Side-chain swaps in a minibinder against a peptidase C39-like protein

The target was a peptidase C39-like domain-containing protein, of which the sequence here may be a single domain. Its binding site combined loops bearing aromatic, aliphatic and acidic side chains with a largely polar stretch of helix.

Target sequence: MSESNPPFFTAGWLGADEVQQTFAAQYPALAAAAPGLFRDVPADGSPILLYKAFKDVLGDFPAYPAQEIGDCVGFGHGHGVDLLQCVEIALGAPAEYRETDTEFIYASSREAAGILGRQDGSYGSAAVTAMTSIGLVSRDMLGADGPYSGQRAKQWGYSGVPPAIKAEAAAFKLGSAARVGTWDELTTAVRNGYPVSICSGQGFTLQRDKDGFCQAKGSWGHCMVIAGVRFDRPGACILQSWGPDQPVGPTALGQPSYSFWADRAVVERILAQGDSWALAKAPQFVARALPPSWSYHQAA

Starting minibinder, 77 residues: MIEELFKKVKKMTEEEYKEAFKKIKEEIKDFPPKIRIRILSGFLTEFVRKGNPDMPPFVTEEELKKLLELGEKLKKR

Backbone model:
């Protein structure tokens, strides 16, 4: 038979093709959606460690599994919705945290994109469309079936989400999403408490350097979420989906063990690919003061 | 062991499958993530195909052999 292909890997982002672009066109850029957020100059030197919302609300970082199929679009957006919930609660929302079902995001995004029954994968633009128009499911809504299962993600991604589950999801729609294409849009979103999903072909090393950064390396079609930004060595904190022990190496600024910092220039190349999204629970993006403790890290 | 589990997976009960999946995850835990997900996706796809006859396989037997060989060569020490 034919020679095996090189072990090139995609984690499940299908690229910025015509399908992705069709869905992306339905949403404004953040600067267009919320120009008022761009009037203030960012504070020099202080990071925004949005991931501290997890600790404030949950007492620790969530224990996330490794993905088992090409469903990274579900992981990146599900991690983003989880973080967004913690930010909202930390800012005073009278809601309870409920872990997002990533299989539902993955499958409903594929249903929205018309790609059920095909190879694994999806698009960030289709995911935000599904989250805003179809809704979201929490793992506890599924009872005994709630824990992550690549088997369930595979089945739902092939056949579609069950109608009864989709009906339940409609009560829990994401309020809005906006495209993030620039460093300024990213830092503005994060400064105001909005996680930013990123989908790109950019690959990274699997080892953090002494400052908690992974280096750009190769290509992988992957979707993740940004949970922080820093300005001393300009960069963004990205949550991975390979389980609690990846990447390896030192951490910095109290980042989750399953995260890495990426340098600004690399982040800008990711954002330019056009499938990165600020996520808001409300219908609009508004200015919000974050807890001062999220602007520094004090080693224990 | 993993190749034998792939050959048997369509005849497994759900409980046998869950146990086999855990064994595979543990066996390959030190493989690079890219290789781990391909092997696990291959195995779970064969089980899901039991009830979904039109679903294509994720990996062939030859691809599985190559993934296992590559994973052993590149695993962390």
């Amino acid at each position: 038979m034919s020679e095996s292909n090189p072990p090139f890997f995609t984690a499940g982002w299908l690229g910025a093709d015509e399908v992705q672009q069709t869905f992306a066109a339905q949403y404004p850029a953040l600067a267009a959606a919320a120009p008022g957020l761009f009037r203030d100059v960012p504070a020099d030197g202080s990071p925004i460690l949005l991931y501290k919302a997890f600790k404030d609300v949950l007492g620790d970082f969530p224990a996330y599994p490794a993905q088992e199929i090409g469903d990274c679009v579900g992981f990146g957006h599900g991690h983003g919705v989880d973080l967004l919930q913690c930010v909202e609660i930390a800012l005073g929302a009278p809601a309870e945290y409920r872990e997002t079902d990533t299989e539902f995001i993955y499958a409903s995004s594929r249903e929205a994109a018309g790609i059920l029954g095909r190879q694994d994968g999806s698009y960030g633009s289709a995911a935000v469309t599904a989250m805003t128009s179809i809704g979201l499911v929490s793992r506890d809504m599924l009872g005994a079936d709630g824990p992550y299962s690549g088997q369930r993600a595979k089945q739902w991604g092939y056949s579609g989400v069950p109608p009864a589950i989709k009906a339940e999801a409609a009560a829990f729609k994401l309020g809005s999403a906006a495209r993030v294409g620039t460093w300024d849009e990213l830092t503005t979103a994060v400064r105001n408490g909005y996680p930013v999903s990123i989908c790109s072909g950019q690959g990274f090393t699997l080892q953090r350097d002494k400052d908690g950064f992974c280096q750009a390396k190769g290509s992988w079609g992957h979707c993740m979420v940004i949970a922080g930004v820093r300005f001393d060595r300009p960069g963004a904190c990205i949550l991975q989906s390979w389980g609690p022990d990846q990447p390896v190496g030192p951490t910095a600024l109290g980042q989750p063990s399953y995260s890495f910092w990426a340098d600004r220039a690399v982040v800008e190349r990711i954002l330019a690919q056009g499938d990165s999204w600020a996520l808001a629970k409300a219908p609009q993006f508004v200015a919000r003061a974050l807890p001062p403790s999220w602007s520094y890290h004090q080693a224990a | 062991m993993i190749e034998e589990l792939f050959k048997k997976v369509k005849k497994m009960t759900e409980e046998e499958y869950k146990e086999a999946f855990k064994k595979i995850k543990e066996e390959i835990k030190d493989f690079p993530p890219k290789i781990r997900i391909r092997i696990l996706s291959g195995f779970l796809t064969e089980f899901v195909r039991k009830g979904n006859p039109d679903m294509p396989p994720f990996v062939t037997e030859e691809e599985l052999k190559k993934l296992l060989e590559l994973g052993e060569k590149l695993k962390k020490r």

All structures and binding effects described here were computed, not measured.

In the starting model, the binder's third helix supplied most of the interface. Its early turns met target loop residues including Phe9, Glu68, Ile69, Trp220 and Trp242, while its later turns and the following loop met the target helix at Gln151, Lys154, Gln155 and Tyr158. Each step altered the incumbent, the best design so far, and was compared with it.

1. Swapping Met55 to Gln, in the loop after the binder's third helix, decreased predicted affinity. Methionine had rested against target Lys154 and Tyr158, and the variant could not be placed with confidence. A polar amide probably suited the tyrosine ring and the lysine's hydrocarbon stem less well.

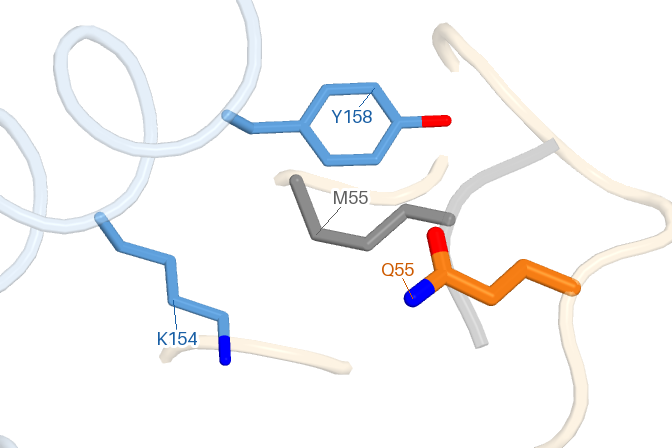
Met55 to Gln, overlaid on the earlier pose, with the old side chain gray, the new one orange, and target Lys154 and Tyr158 blue. These views use one predicted model apiece and draw its polar contacts as dashes; the text counts only contacts that most of the models share.

2. With Leu40 to Glu and Leu44 to Phe in its third helix, the design was predicted to bind worse. Leu40 had only grazed target Glu68, whereas Leu44 had nestled among target Ile69, Gly150, Gln151 and Lys154. No reliable pose emerged. Charge repulsion at position 40 or crowding at 44 could have been responsible.

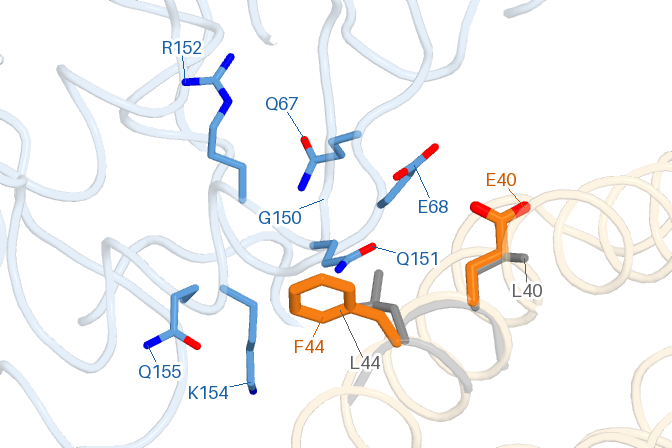
Leu40 to Glu and Leu44 to Phe, overlaid on the earlier pose near target Glu68, Gly150, Gln151 and Lys154.

3. Ile37 to Arg in the third helix, paired with Asp54 to Val in the loop, lowered predicted affinity. Ile37 had lain against target Phe9, Gln67, Glu68, Ile69 and Trp242, while Asp54 hardly reached target Tyr158. Putting a charge in that largely hydrophobic patch seemed the likelier problem, though the swaps were not separated and the new pose was uncertain.

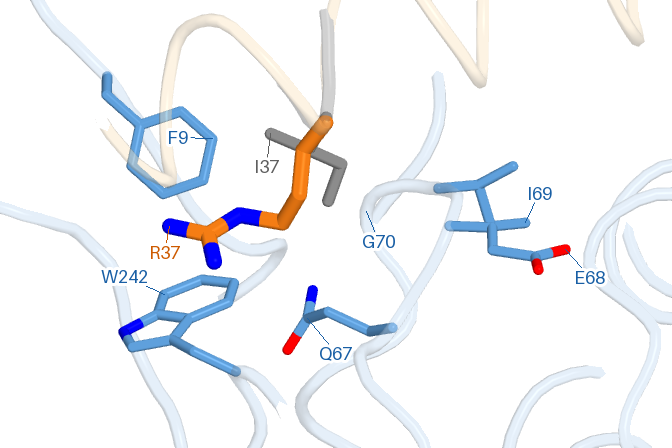
Ile37 to Arg, overlaid on the earlier pose among target Phe9, Glu68, Ile69 and Trp242.

4. Predicted affinity was lower with Phe47 to Ser in the third helix and Asn52 to Ala in the loop. Phe47 had leaned on target Gln151, and Asn52 had hydrogen-bonded to target Gln155. The smaller replacements presumably gave up these interactions, but there was no dependable pose to check.

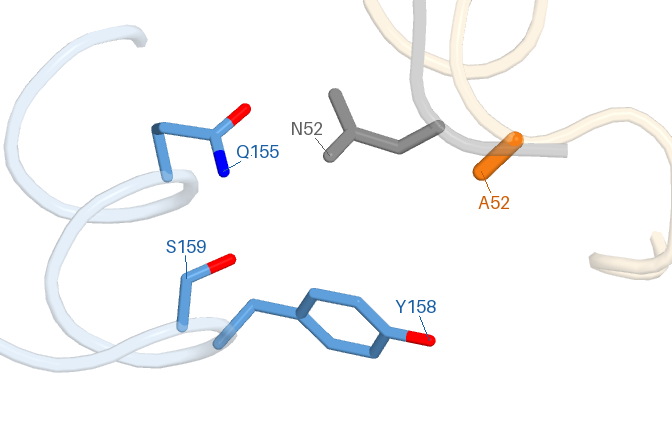
Asn52 to Ala, overlaid on the earlier pose beside target Gln155, Tyr158 and Ser159.

5. Asn52 to His, made alone, decreased predicted affinity and left the binder's placement unclear. Histidine can form hydrogen bonds, but its ring may not have reproduced asparagine's link to target Gln155. As in the previous step, the result was consistent with a preference for a compact amide here.

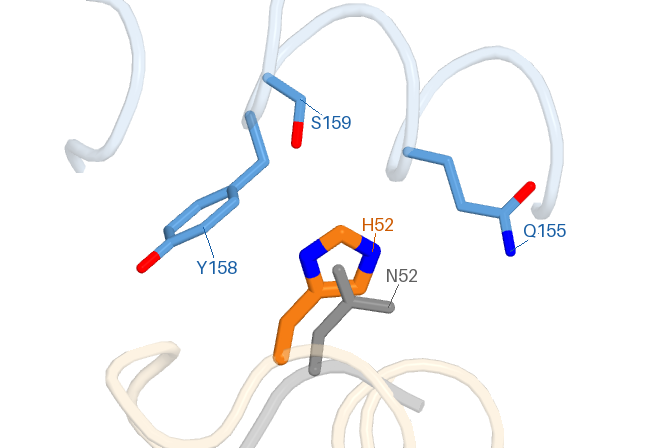
Asn52 to His beside target Gln155, Tyr158 and Ser159.

6. Lys25 to Gly in the second helix and Lys66 to Leu in the fourth gave a design predicted to bind worse. Lys25 had formed a salt bridge with target Glu68, while Lys66 had no lasting target contact. The variant's pose was unresolved, but losing the charge pair, or loosening a helix with glycine, was a plausible cause.

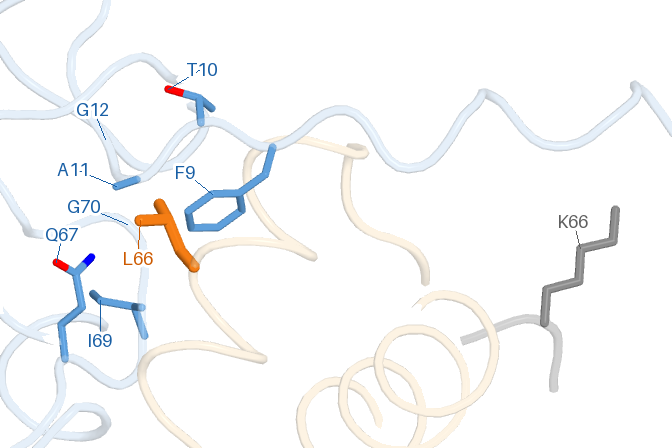
Lys66 to Leu, overlaid on the earlier pose with target Phe9, Thr10, Ala11 and Ile69.

7. Leu44 to Ile in the third helix and Phe58 to Tyr in the loop increased predicted affinity greatly. Ile44 kept leucine's target neighbors and added Glu68. Position 58 stayed peripheral, brushing target Phe9 and Asp120 instead of Asp120 and Lys154. Elsewhere, binder Val48 gained packing against target Lys154 and Gln155, as did binder Asn52 against target Tyr158. Isoleucine branches closer to the backbone and may have seated the helix more snugly, although neither swap was tested alone. Both were carried forward in the new incumbent.

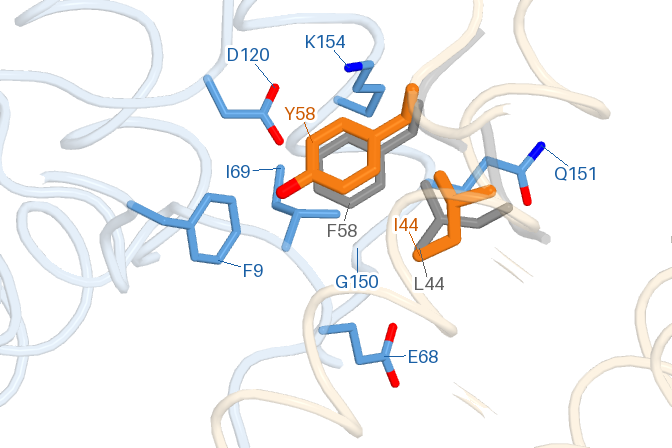
Leu44 to Ile and Phe58 to Tyr with target Phe9, Glu68, Ile69, Asp120, Gln151 and Lys154.

8. After Lys34 to Met, early in the third helix, predicted affinity was higher. In the incumbent, lysine had touched only target Trp220, but methionine also reached Phe9, Thr10, Ala11 and Trp242. A flexible, uncharged chain probably suited this aromatic patch better. Binder Ile35 also picked up target Phe9, binder Arg36 gained a hydrogen bond to target Gln246, and binder Ser41 now bonded to target Glu68 backbone to backbone. Met34 joined the incumbent.

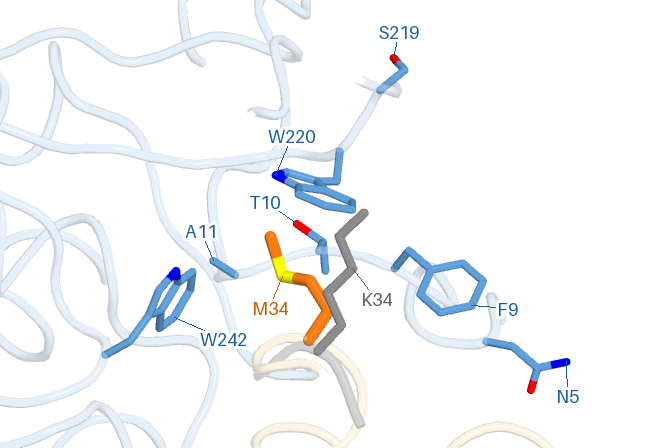
Lys34 to Met among target Phe9, Thr10, Ala11, Trp220 and Trp242.

9. Combining Ser41 to Arg in the third helix with Met55 to Leu in the loop decreased predicted affinity sharply. Ser41 had sat against target Ile69, hydrogen-bonding to Asp120 and the backbone of Glu68. Met55 had lain along target Lys154 and Tyr158, with a backbone hydrogen bond to the latter. Arginine may have been too large for serine's place, but no trustworthy pose was found, and leucine could have contributed.

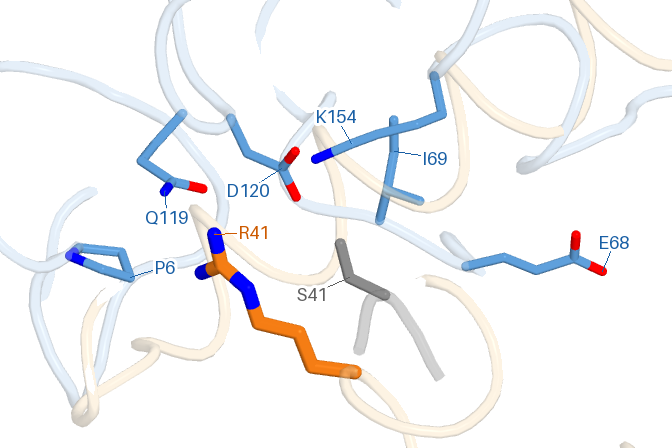
Ser41 to Arg, overlaid on the earlier pose near target Glu68, Ile69, Asp120 and Lys154.

10. With Pro33 to Leu, at the head of the third helix, the design was predicted to bind far worse. Proline had fitted against target Leu206 and Trp242, whereas leucine found no stable partner. The binder shifted, its Met34 losing target Thr10 and Ala11 and its Ile35 losing target Phe9. Proline's rigid ring likely both fitted the surface and set the start of the helix.

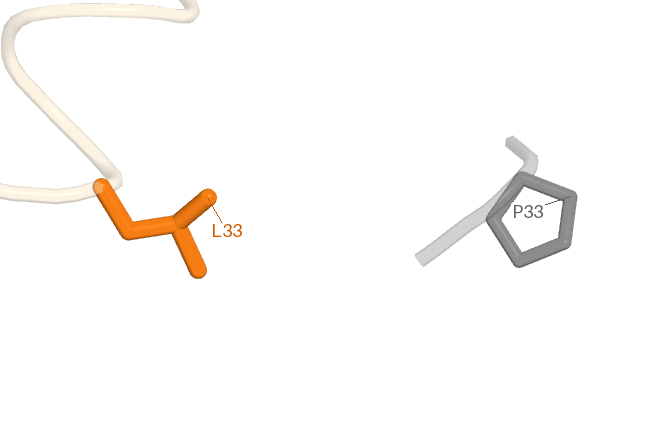
Pro33 to Leu, with the old binder overlaid on the new pose and no target residue close enough to draw.

11. Met34 to Leu and Arg38 to Val, both in the third helix, left predicted affinity about the same. Leu34 retained only target Ala11 and Trp220, and position 38 skimmed target Phe9 either way. Binder Ser41 gained a hydrogen bond to target Lys154, while binder Thr45 and Leu70 lost packing against target Lys154 and Phe9, respectively. Hydrophobic character at position 34 may have mattered more than exact shape. Neither swap was kept.

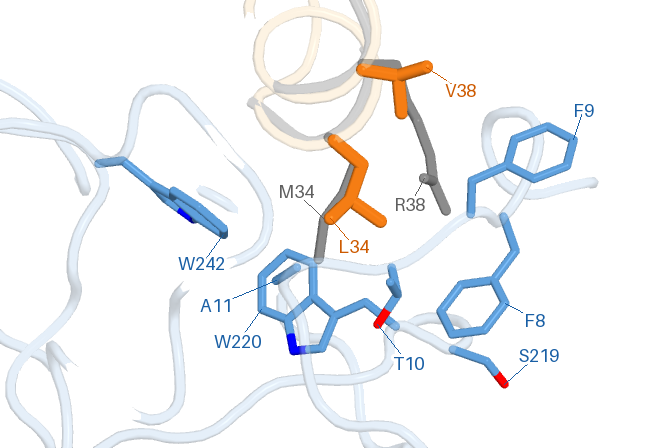
Met34 to Leu and Arg38 to Val near target Phe9, Ala11, Trp220 and Trp242.

12. Predicted affinity was essentially unchanged by Glu14 to Gln in the second helix. The amide turned a glancing contact with target Gln151 into a hydrogen bond. However, binder Ile35, Arg36 and Tyr58 lost their respective interactions with target Phe9, Gln246 and Gln119, possibly offsetting the gain. The incumbent stood.

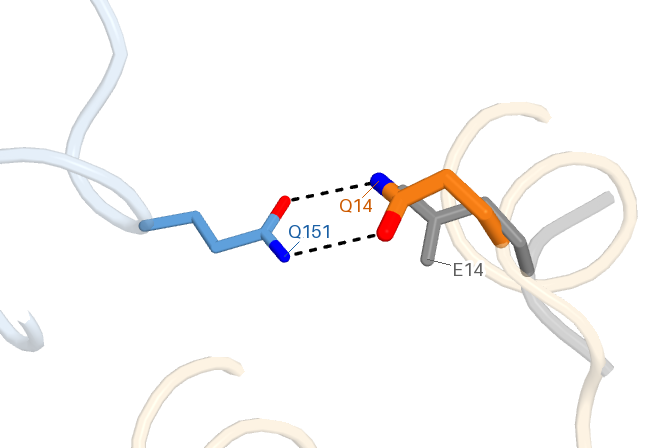
Glu14 to Gln beside target Gln151.

13. Ile35 to Phe, in the third helix, was predicted to bind about as well as the incumbent and was not adopted. Isoleucine had touched target Phe9, but the new ring made no persistent contact, suggesting that this packing was dispensable. Binder Ser41, Thr45 and Leu70 changed contacts as in step 11.

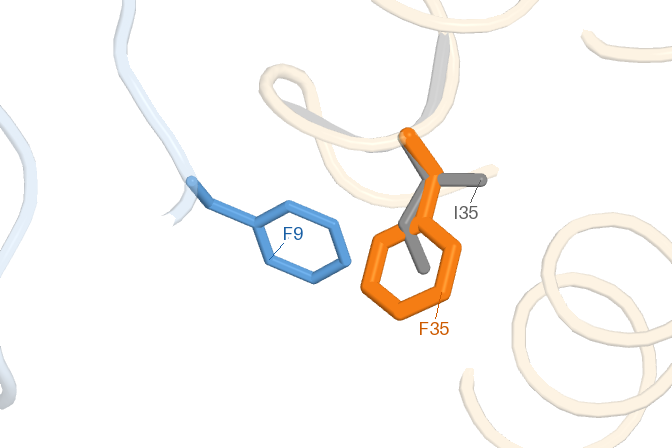
Ile35 to Phe beside target Phe9.

14. Ser41 to Met made predicted affinity much lower. Methionine pressed against target Ile69 and Asp120 without serine's hydrogen bonds. Binder Ile35, Arg36 and Leu40 also lost their respective interactions with target Phe9, Gln246 and Glu68. Together with step 9, this suggested that the helix ran too close to the target here for a long side chain.

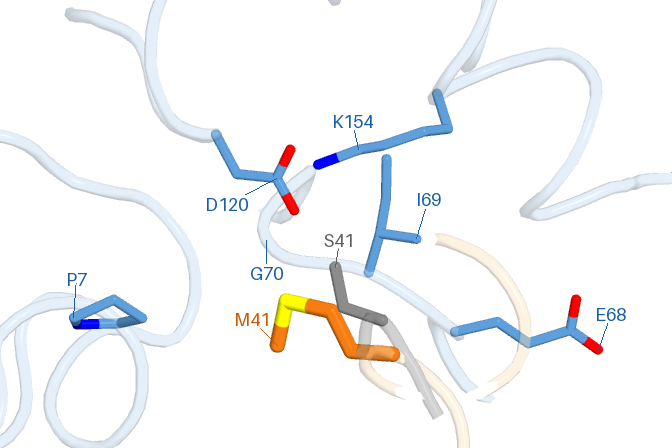
Ser41 to Met among target Glu68, Ile69, Asp120 and Lys154.

15. The loop swap Asp54 to Pro decreased predicted affinity. Both residues only brushed target Tyr158, so direct contact explained little. Binder Thr45 and Val48 lost packing against target Lys154 and Gln155, respectively, although binder Ser41 gained a hydrogen bond to that lysine. Proline may have constrained the loop and disturbed the adjoining helix.

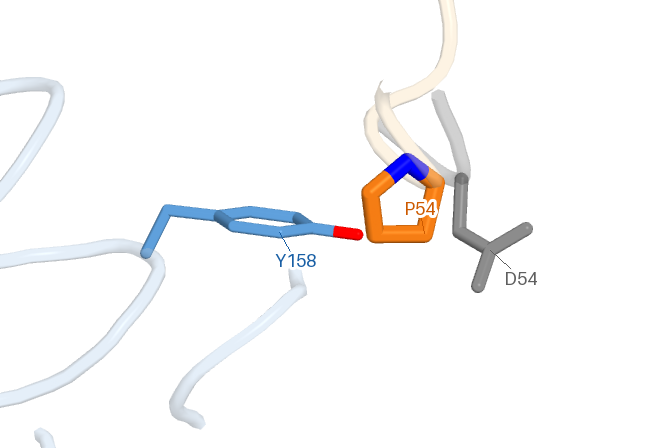
Asp54 to Pro beside target Tyr158.

16. With Thr45 to Asn in the third helix, predicted affinity held roughly steady. Asparagine still lay against target Lys154 but lacked threonine's hydrogen bond to it, and binder Ile35 lost target Phe9. A new hydrogen bond from binder Ser41 to the same lysine may have compensated. The incumbent kept threonine.

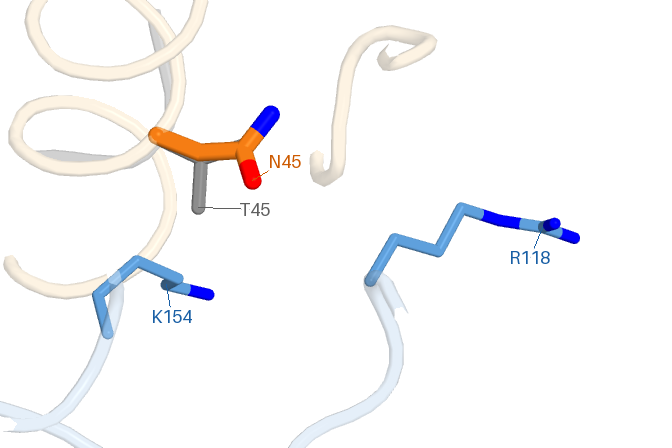
Thr45 to Asn near target Arg118 and Lys154.

17. Leu40 to Phe made little difference to predicted affinity and was not retained. Both side chains rested against target Glu68, suggesting room for a larger hydrophobic group. Binder Ile35 lost target Phe9, and binder Arg36 and Ser41 lost their hydrogen bonds to target Gln246 and Asp120, at no evident cost.

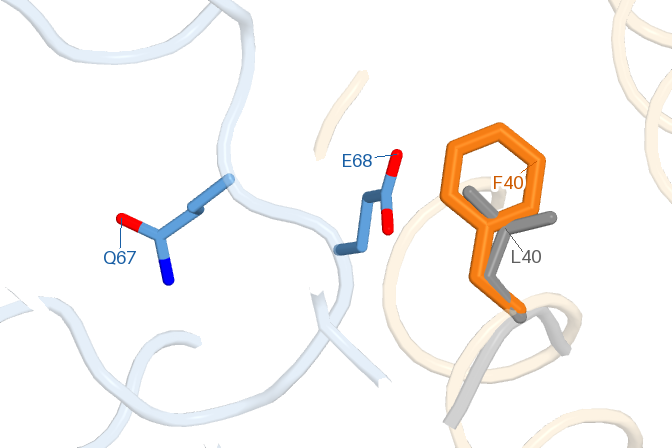
Leu40 to Phe beside target Gln67 and Glu68.

The best design overall came from step 8 and carried Lys34 to Met, Leu44 to Ile and Phe58 to Tyr. It was predicted to bind far better than the start, with a confidently modelled interface.

Final sequence: MIEELFKKVKKMTEEEYKEAFKKIKEEIKDFPPMIRIRILSGFITEFVRKGNPDMPPYVTEEELKKLLELGEKLKKR

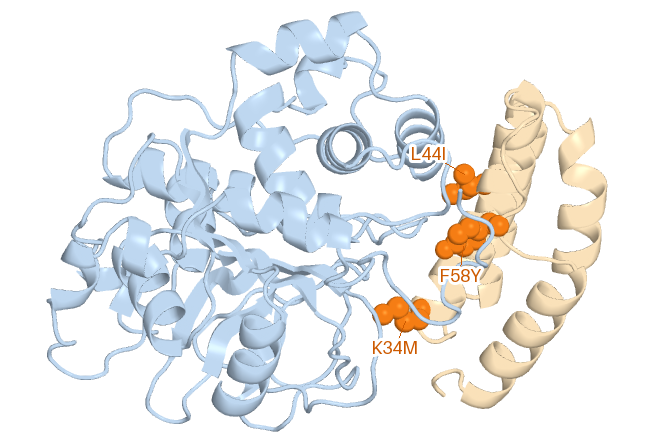
The final complex, with the target pale blue, the binder pale orange, and side chains that differ from the start as orange spheres.

Against this target, the predictions favored a closely seated helix with hydrophobic anchors. Near the target's tryptophans, that meant a rigid Pro33, a nonpolar residue such as methionine at 34, and probably Ile37. Farther along the binder, they favored a small Ser41, with Ile44 bridging target Ile69 and the target helix, though its benefit was seen only alongside Tyr58. Binder Asn52 and Met55 extended the interface with an amide for target Gln155 and a nonpolar chain for target Lys154 and Tyr158, while binder Lys25 probably helped by pairing with target Glu68.

Binder positions 14, 35, 40 and 45 tolerated chemically similar replacements. The predictions argued most strongly against a long side chain at 41 or giving up the proline at 33, and also against histidine at 52, proline at 54 and glutamine at 55. More tentatively, since the swaps came in pairs, they disfavored a charge at 37 or 40 and an aromatic ring at 44.